Mutating a minibinder against an Enterococcus DUF5082 domain-containing protein

Target sequence: MSEEKKKDSLDEMIMLNRELQTVTDELDKNKKQIEKLEEADDITQQIYKENTDILDELAYYWKGDKANRFLYTAYEENEYDHKRAMNALDKAQYELEQEQKSLVKKEENLVDKQIKLRQESS

Starting binder sequence: MEELSDEEAEKIMEESFPKQVEKLAELYKPLLKGLSKDIQEFLEEIIERFFELLEKLREIFERRLRRRRR

A model of the two together, with the target as the first chain:
């Protein structure tokens, strides 16, 4: 292999290694974000459950016209907001999973290029 | 356990629901950094709507005074 071809091959391998490290770091960041969303999903459900528990306690002990207006509004709005929050978290999860799939494919392509470059150099 | 007065129920609401709003805000704020702008706005809207719910619940205790202001 000529000196120019050796330098070109070395430069390409160095570039591929740097790109692969970047993709690997992005995959690690993405995985950590997905784990945070899974925890947020659980905690969000707990918060809305606690809201319902508070309302149930009020409904058992608090009576009258003001109580009827308060509880009707609070139960309805709490359920609506809960569903909207879960939809937002689902959309965020979907976006992060699509990013993960893209990064995995990019990683696979870079590995394939490294394999081919090693084969050509031997 | 005896019946709650309106004042006792208001106290329970004011001790409980602002904490729930704070829990959501603290949960979602660190998540916003890693998400698309559209999803960030949606999560921020949910926090804002929870603040609006809290204010709406407070108005039930003061209902008649607020109708004439708008």
């Amino acid at each position: 292999m000529s000196e120019e071809k050796k330098k070109d091959s070395l430069d390409e391998m160095i570039m591929l290694n740097r790109e692969l490290q970047t993709v690997t770091d992005e995959l690690d960041k993405n995985k950590k974000q997905i784990e945070k969303l899974e925890e947020a999903d659980d905690i969000t459900q707990q918060i809305y459950k606690e809201n319902t528990d508070i309302l149930d306690e009020l409904a058992y002990y608090w009576k009258g016209d003001k109580a009827n207006r308060f509880l009707y509004t609070a139960y309805e709005e709490n359920e609506y907001d809960h569903k909207r929050a879960m939809n937002a978290l689902d959309k965020a999860q979907y976006e992060l999973e699509q990013e993960q799939k893209s990064l995995v494919k990019k990683e696979e392509n870079l590995v394939d290029k490294q394999i081919k470059l090693r084969q050509e150099s031997s | 356990m005896e019946e709650l007065s309106d004042e006792e129920a208001e106290k329970i609401m004011e001790e409980s629901f602002p904490k729930q709003v704070e829990k959501l805000a603290e949960l979602y704020k660190p998540l916003l950094k890693g998400l698309s702008k559209d999803i960030q706005e949606f999560l921020e809207e949910i926090i804002e709507r929870f603040f609006e719910l809290l204010e709406k619940l407070r108005e039930i205790f003061e209902r008649r005074l607020r109708r004439r202001r708008r």

The site on this Enterococcus protein was a long, mostly helical surface. A largely nonpolar strip ran from target L37 and A40 through I47, I54 and L58 to the aromatic Y61, W62 and F70, with charged residues such as E50, K66, R69 and E77 alongside. The 70-residue binder laid two helices along it. All structures and outcomes here were computed, so the verdicts reflect predicted interface scores and not measured affinities. Each variant was made from the running best, initially the starting design.

The first variant, I60H, replaced an isoleucine in the binder's second helix that rested against target K66 and F70. It was inferior by the score. Histidine found no lasting partner, suggesting that a polar ring was a poor substitute for an aliphatic side chain beside F70.

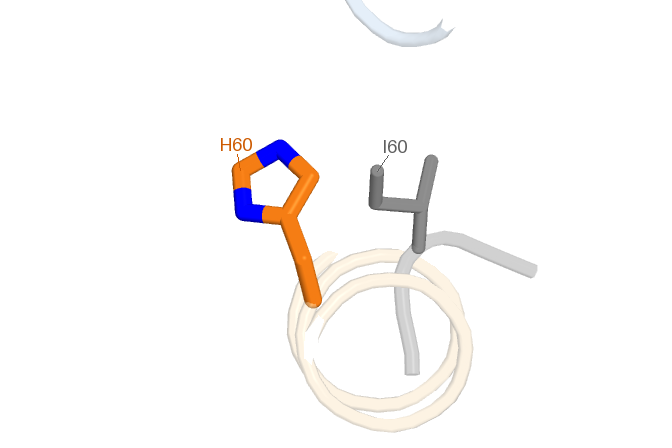
I60H, with the old binder laid onto the new pose; old side chains are gray, new ones orange and target residues blue, though none is near enough to draw here. Each close-up shows one of several predicted models, with close polar atoms joined by dashes; the text follows the consensus of the predictions, so the two can differ.

L57V and I60A shortened two second-helix residues, the leucine touching target F70, T73 and A74, and the isoleucine K66 and F70. The pair proved far inferior, and the binder could not be placed reliably. Lost nonpolar bulk around F70 was a plausible cause, though neither mutation was tested alone.

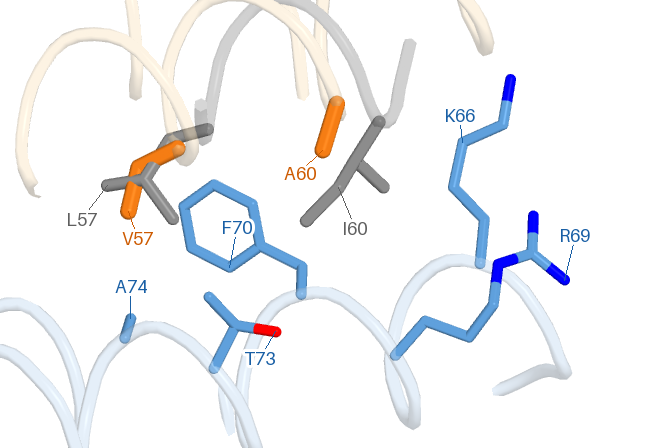
L57V and I60A laid onto the earlier pose, with target K66, R69, F70, T73 and A74.

S5T changed a residue in the binder's opening loop that grazed target W62, while R64E reversed a second-helix charge that had no stable contact. Superior by the score, this variant became the running best. The pose shifted, and E64 formed a salt bridge with target R69, while T5 still only brushed W62. Charge pairing seemed the likelier explanation, but the two mutations were not separated.

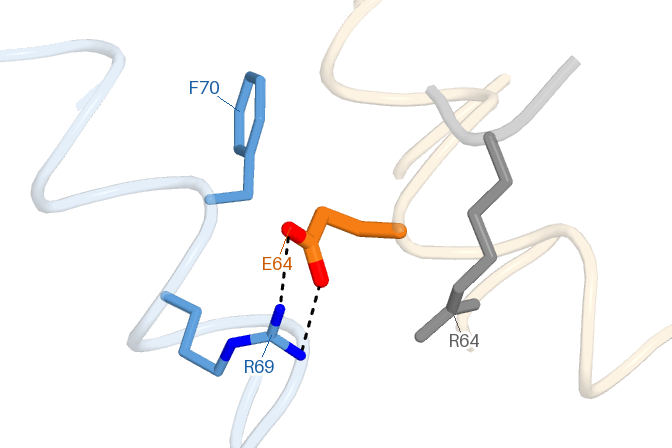
R64E with target R69 and F70, the old binder laid onto the new pose.

L65M altered a residue late in the second helix that lightly touched target W62. The score was essentially unchanged, and leucine stayed. Methionine merely skimmed target K66, so the position was probably peripheral.

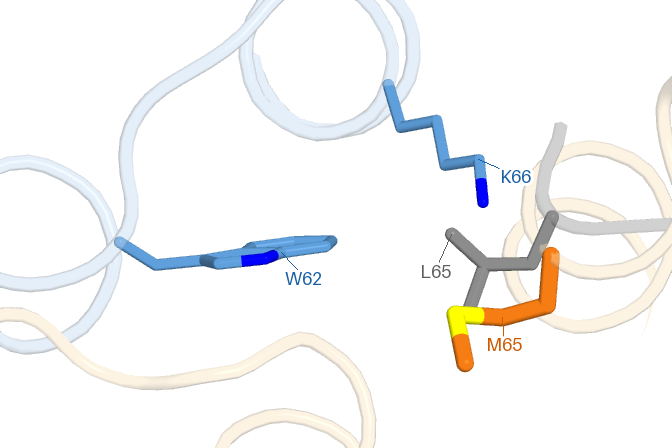
L65M with target W62 and K66.

At the start of the first helix, D6A removed a carboxylate from a residue hydrogen-bonded to target W62. The result was far inferior by the score, with no dependable pose. Alanine's side chain cannot accept a hydrogen bond, and this lone mutation suggested that aspartate helped anchor that end of the binder.

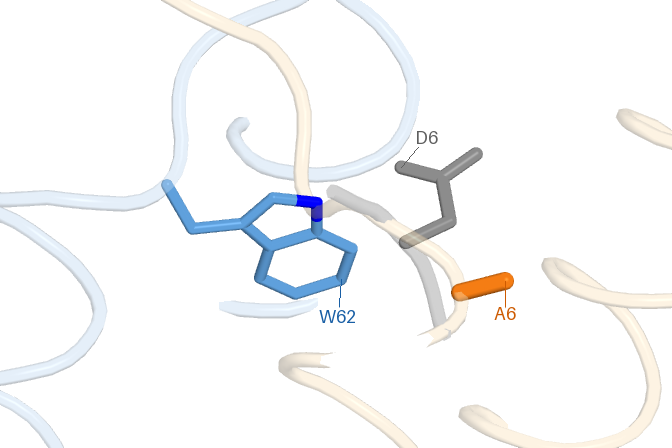
D6A laid onto the earlier pose, with target W62.

F17Y added a hydroxyl to a first-helix ring lying against target N51, I54 and L55, and I60V trimmed a residue now touching target F70 and T73. This variant was far inferior, and its placement was uncertain. Burying a hydroxyl may have been costly, or valine may have been too short to pack well.

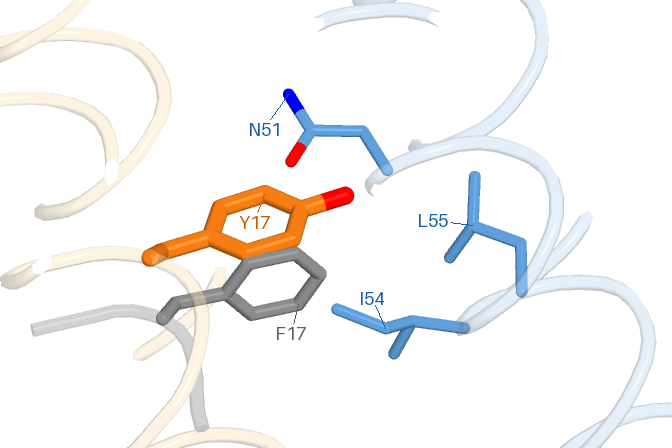
F17Y with target N51, I54 and L55.

Q20E and K23R came together in the first helix. Binder Q20 had hydrogen-bonded to target E50 and the I47 backbone and touched I54, while binder K23 lay on I47 and formed a salt bridge with E50. By the score the pair was far inferior. No convincing pose emerged. Repulsion between the new glutamate and target E50 was a reasonable guess, although the bulkier arginine could have contributed.

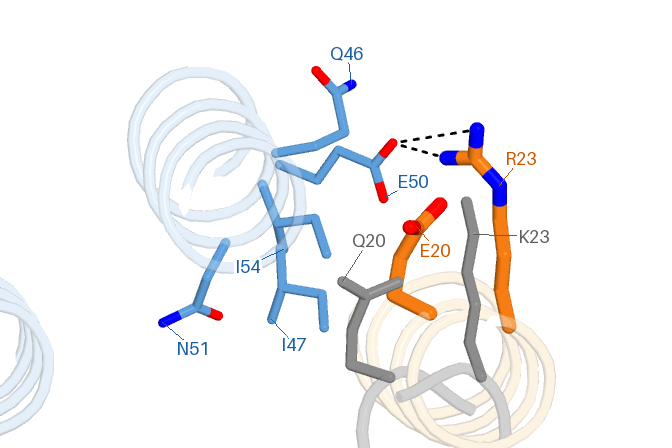
Q20E and K23R with target Q46, I47, E50, N51 and I54.

A9F enlarged a first-helix alanine that sat against target W62. It scored about level with the running best and was not kept. The ring made no persistent contact, and binder E3 lost target K63 while binder L4 lost its backbone hydrogen bond to target Y61. The contacts did not explain why these losses were tolerated.

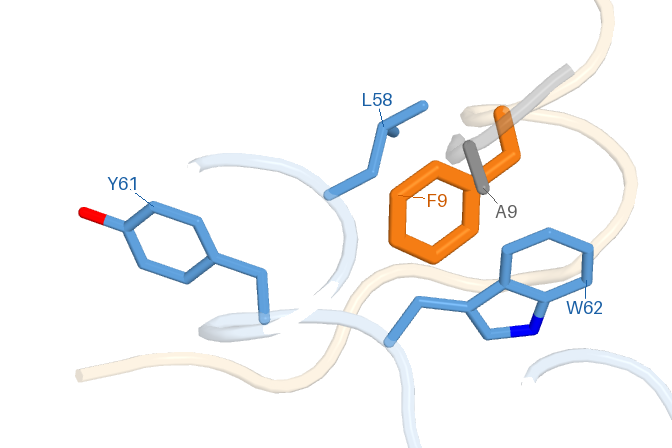
A9F with target L58, Y61 and W62.

F17N and F50L removed one aromatic ring from each helix. Binder F17 had covered target N51, I54 and L55, and binder F50 had covered target I47, Y48 and N51. The variant came out far inferior and lacked a trustworthy pose. The two rings probably filled the middle of the interface, though their separate contributions remained unknown.

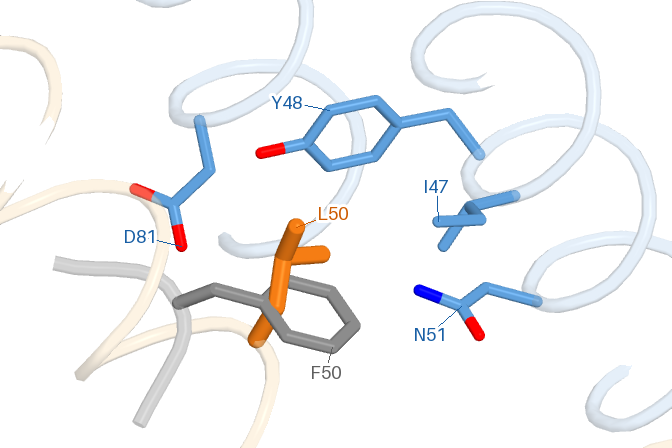
F50L with target I47, Y48, N51 and D81.

L53V shortened a second-helix leucine that reached target E77, N78 and D81. This small change was far inferior by the score. Valine kept only D81, and binder I60 lost target F70. Even acidic side chains offer methylene groups to pack against, and leucine's reach likely mattered here, as might valine's weaker preference for helices.

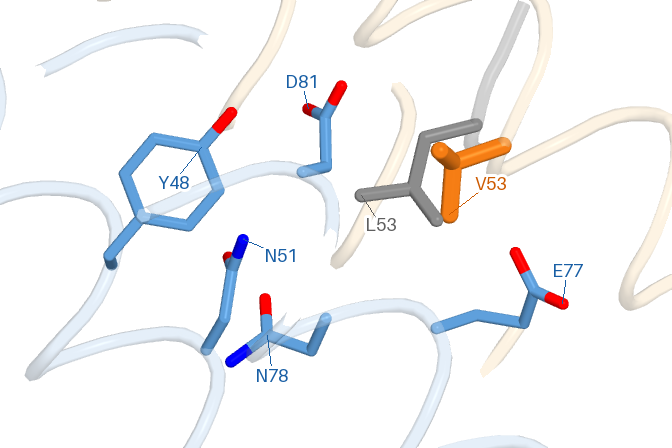
L53V with target Y48, N51, E77, N78 and D81.

Y28Q replaced a first-helix tyrosine that leaned on target A40 and I43 and hydrogen-bonded to T44. The score judged it inferior. Glutamine held no steady contact, and binder Q20 lost its hydrogen bonds to target I47 and E50. A flexible polar side chain apparently suited this mostly nonpolar patch poorly.

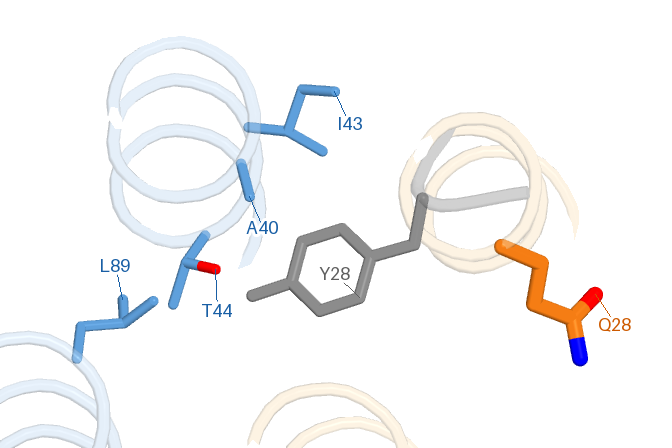
Y28Q with target A40, I43, T44 and L89.

M1H changed the binder's first residue, which touched target Y61, and I46M changed a second-helix residue set against target A85, A88 and L89. Together they were far inferior. Histidine had no stable partner, and methionine retained only A85. A poorer fit of the unbranched chain at position 46 was possible, but the effect of M1H could not be excluded.

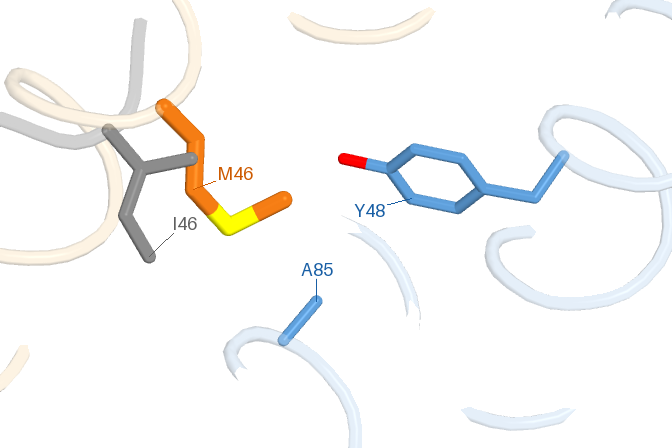
I46M with target Y48 and A85, the old binder laid onto the new pose.

Y28L put leucine in place of the tyrosine contacting target A40, I43 and T44. The score barely moved, and tyrosine was retained. Leucine preserved the packing on A40 and I43 without the hydrogen bond to T44. Read beside Y28Q, this implied that nonpolar contact mattered more here than the hydroxyl.

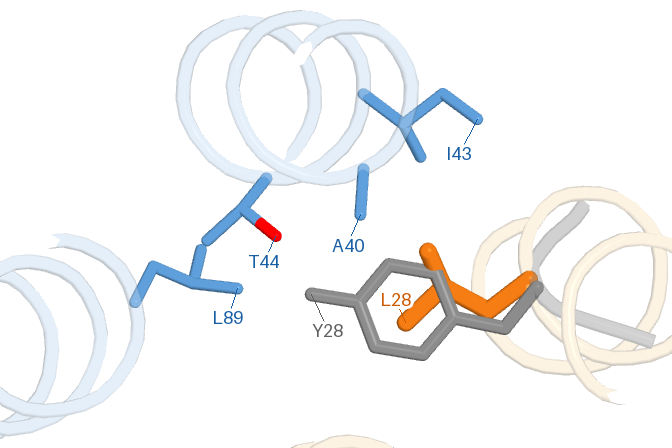
Y28L with target A40, I43, T44 and L89.

Near the end of the second helix, R68S replaced an arginine with no regular target partner. It was superior by the score and was carried forward. Serine touched and hydrogen-bonded to target K66, and binder D6 regained contact with that lysine. Removing a long, positive side chain may have let K66 settle between two polar partners.

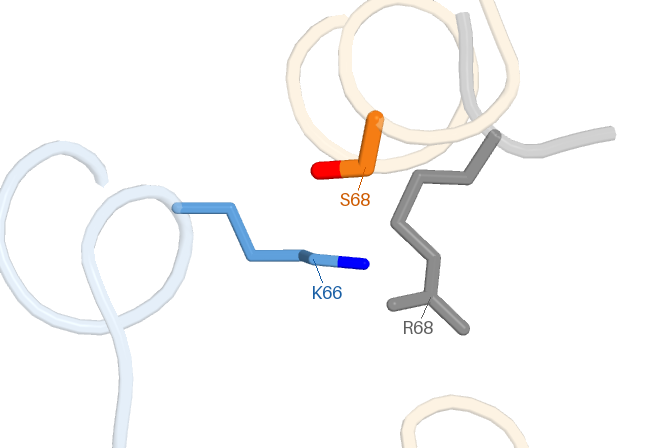
R68S with target K66.

T5I changed the loop threonine that grazed target W62, and I12M changed a first-helix residue resting on target L58. The combination was far inferior to the new running best. Binder I5 packed against W62, and binder M12 reached target E57, L58 and Y61, but the pose shifted and binder L4 lost its backbone bond to Y61. The added contacts may have come at the price of displacing the opening loop.

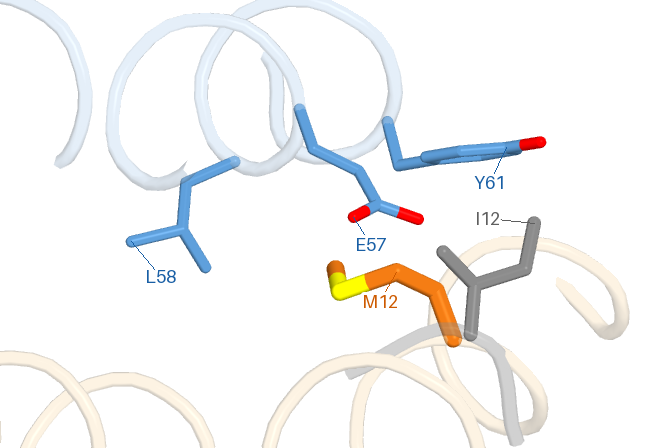
I12M with target E57, L58 and Y61, the old binder laid onto the new pose.

L4V altered that backbone-bonded loop residue, which also lay against target Y61 and W62, and I46L altered the residue on target A85, A88 and L89. The variant roughly tied with the running best and was set aside. Valine kept the contacts of L4, and leucine kept A85 and L89, suggesting that both positions tolerated another branched nonpolar residue. Binder M1 lost Y61 with no evident penalty.

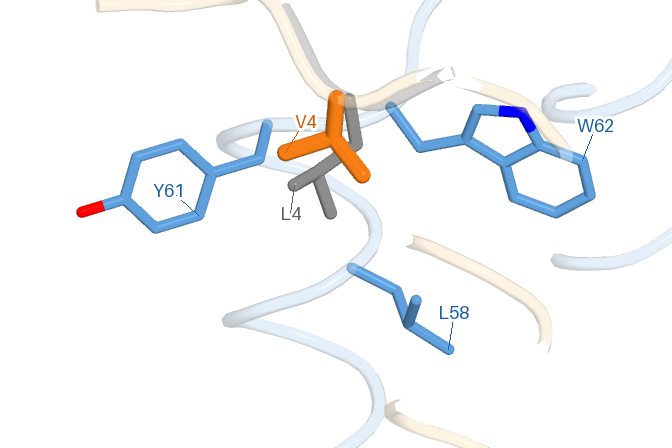
L4V with target L58, Y61 and W62.

L24M replaced a first-helix leucine touching target I47, and L54V a second-helix leucine just within reach of target N51. The outcome was comparable by the score, and neither was adopted. Methionine still met I47, while valine had no lasting contact, so probably little of importance changed.

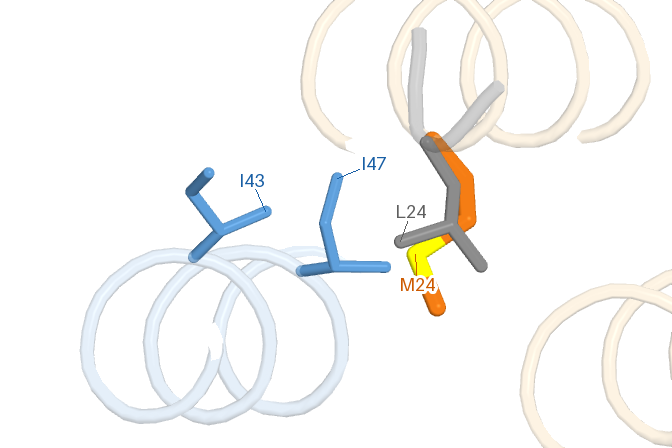
L24M with target I43 and I47.

The best design overall carried S5T, R64E and R68S. It was superior to the start by the score, and its interface was predicted with confidence.

Final binder sequence: MEELTDEEAEKIMEESFPKQVEKLAELYKPLLKGLSKDIQEFLEEIIERFFELLEKLREIFERELRRSRR

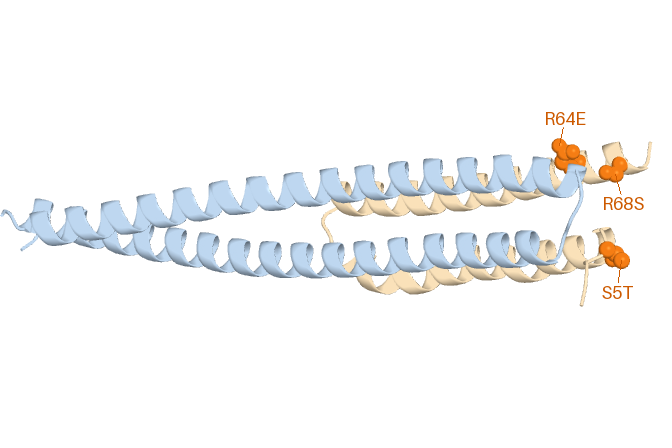
The final complex, with the target pale blue, the binder pale orange and side chains that differ from the start as orange spheres.

The predictions favored a binder with a well-fitted nonpolar face: F17 and F50 around target N51, leucine at 53 reaching target E77, N78 and D81, and L57 and I60 near target A74 and F70. Position 28 suited tyrosine or leucine against target A40 and I43, and position 46 accepted isoleucine or leucine. The evidence was most direct at 28, 53 and 60, which were mutated singly.

Around that face, the predictions favored complementary polar groups: D6 bonding to target W62, Q20 and K23 beside target E50, glutamate at 64 opposite target R69, and serine at 68 beside target K66. They disfavored removing the D6 carboxylate and shortening the packing residues or making them polar. By inference, they also argued against an acid facing target E50, arginines facing target K66 and R69, and extra bulk that shifts the pose near target Y61.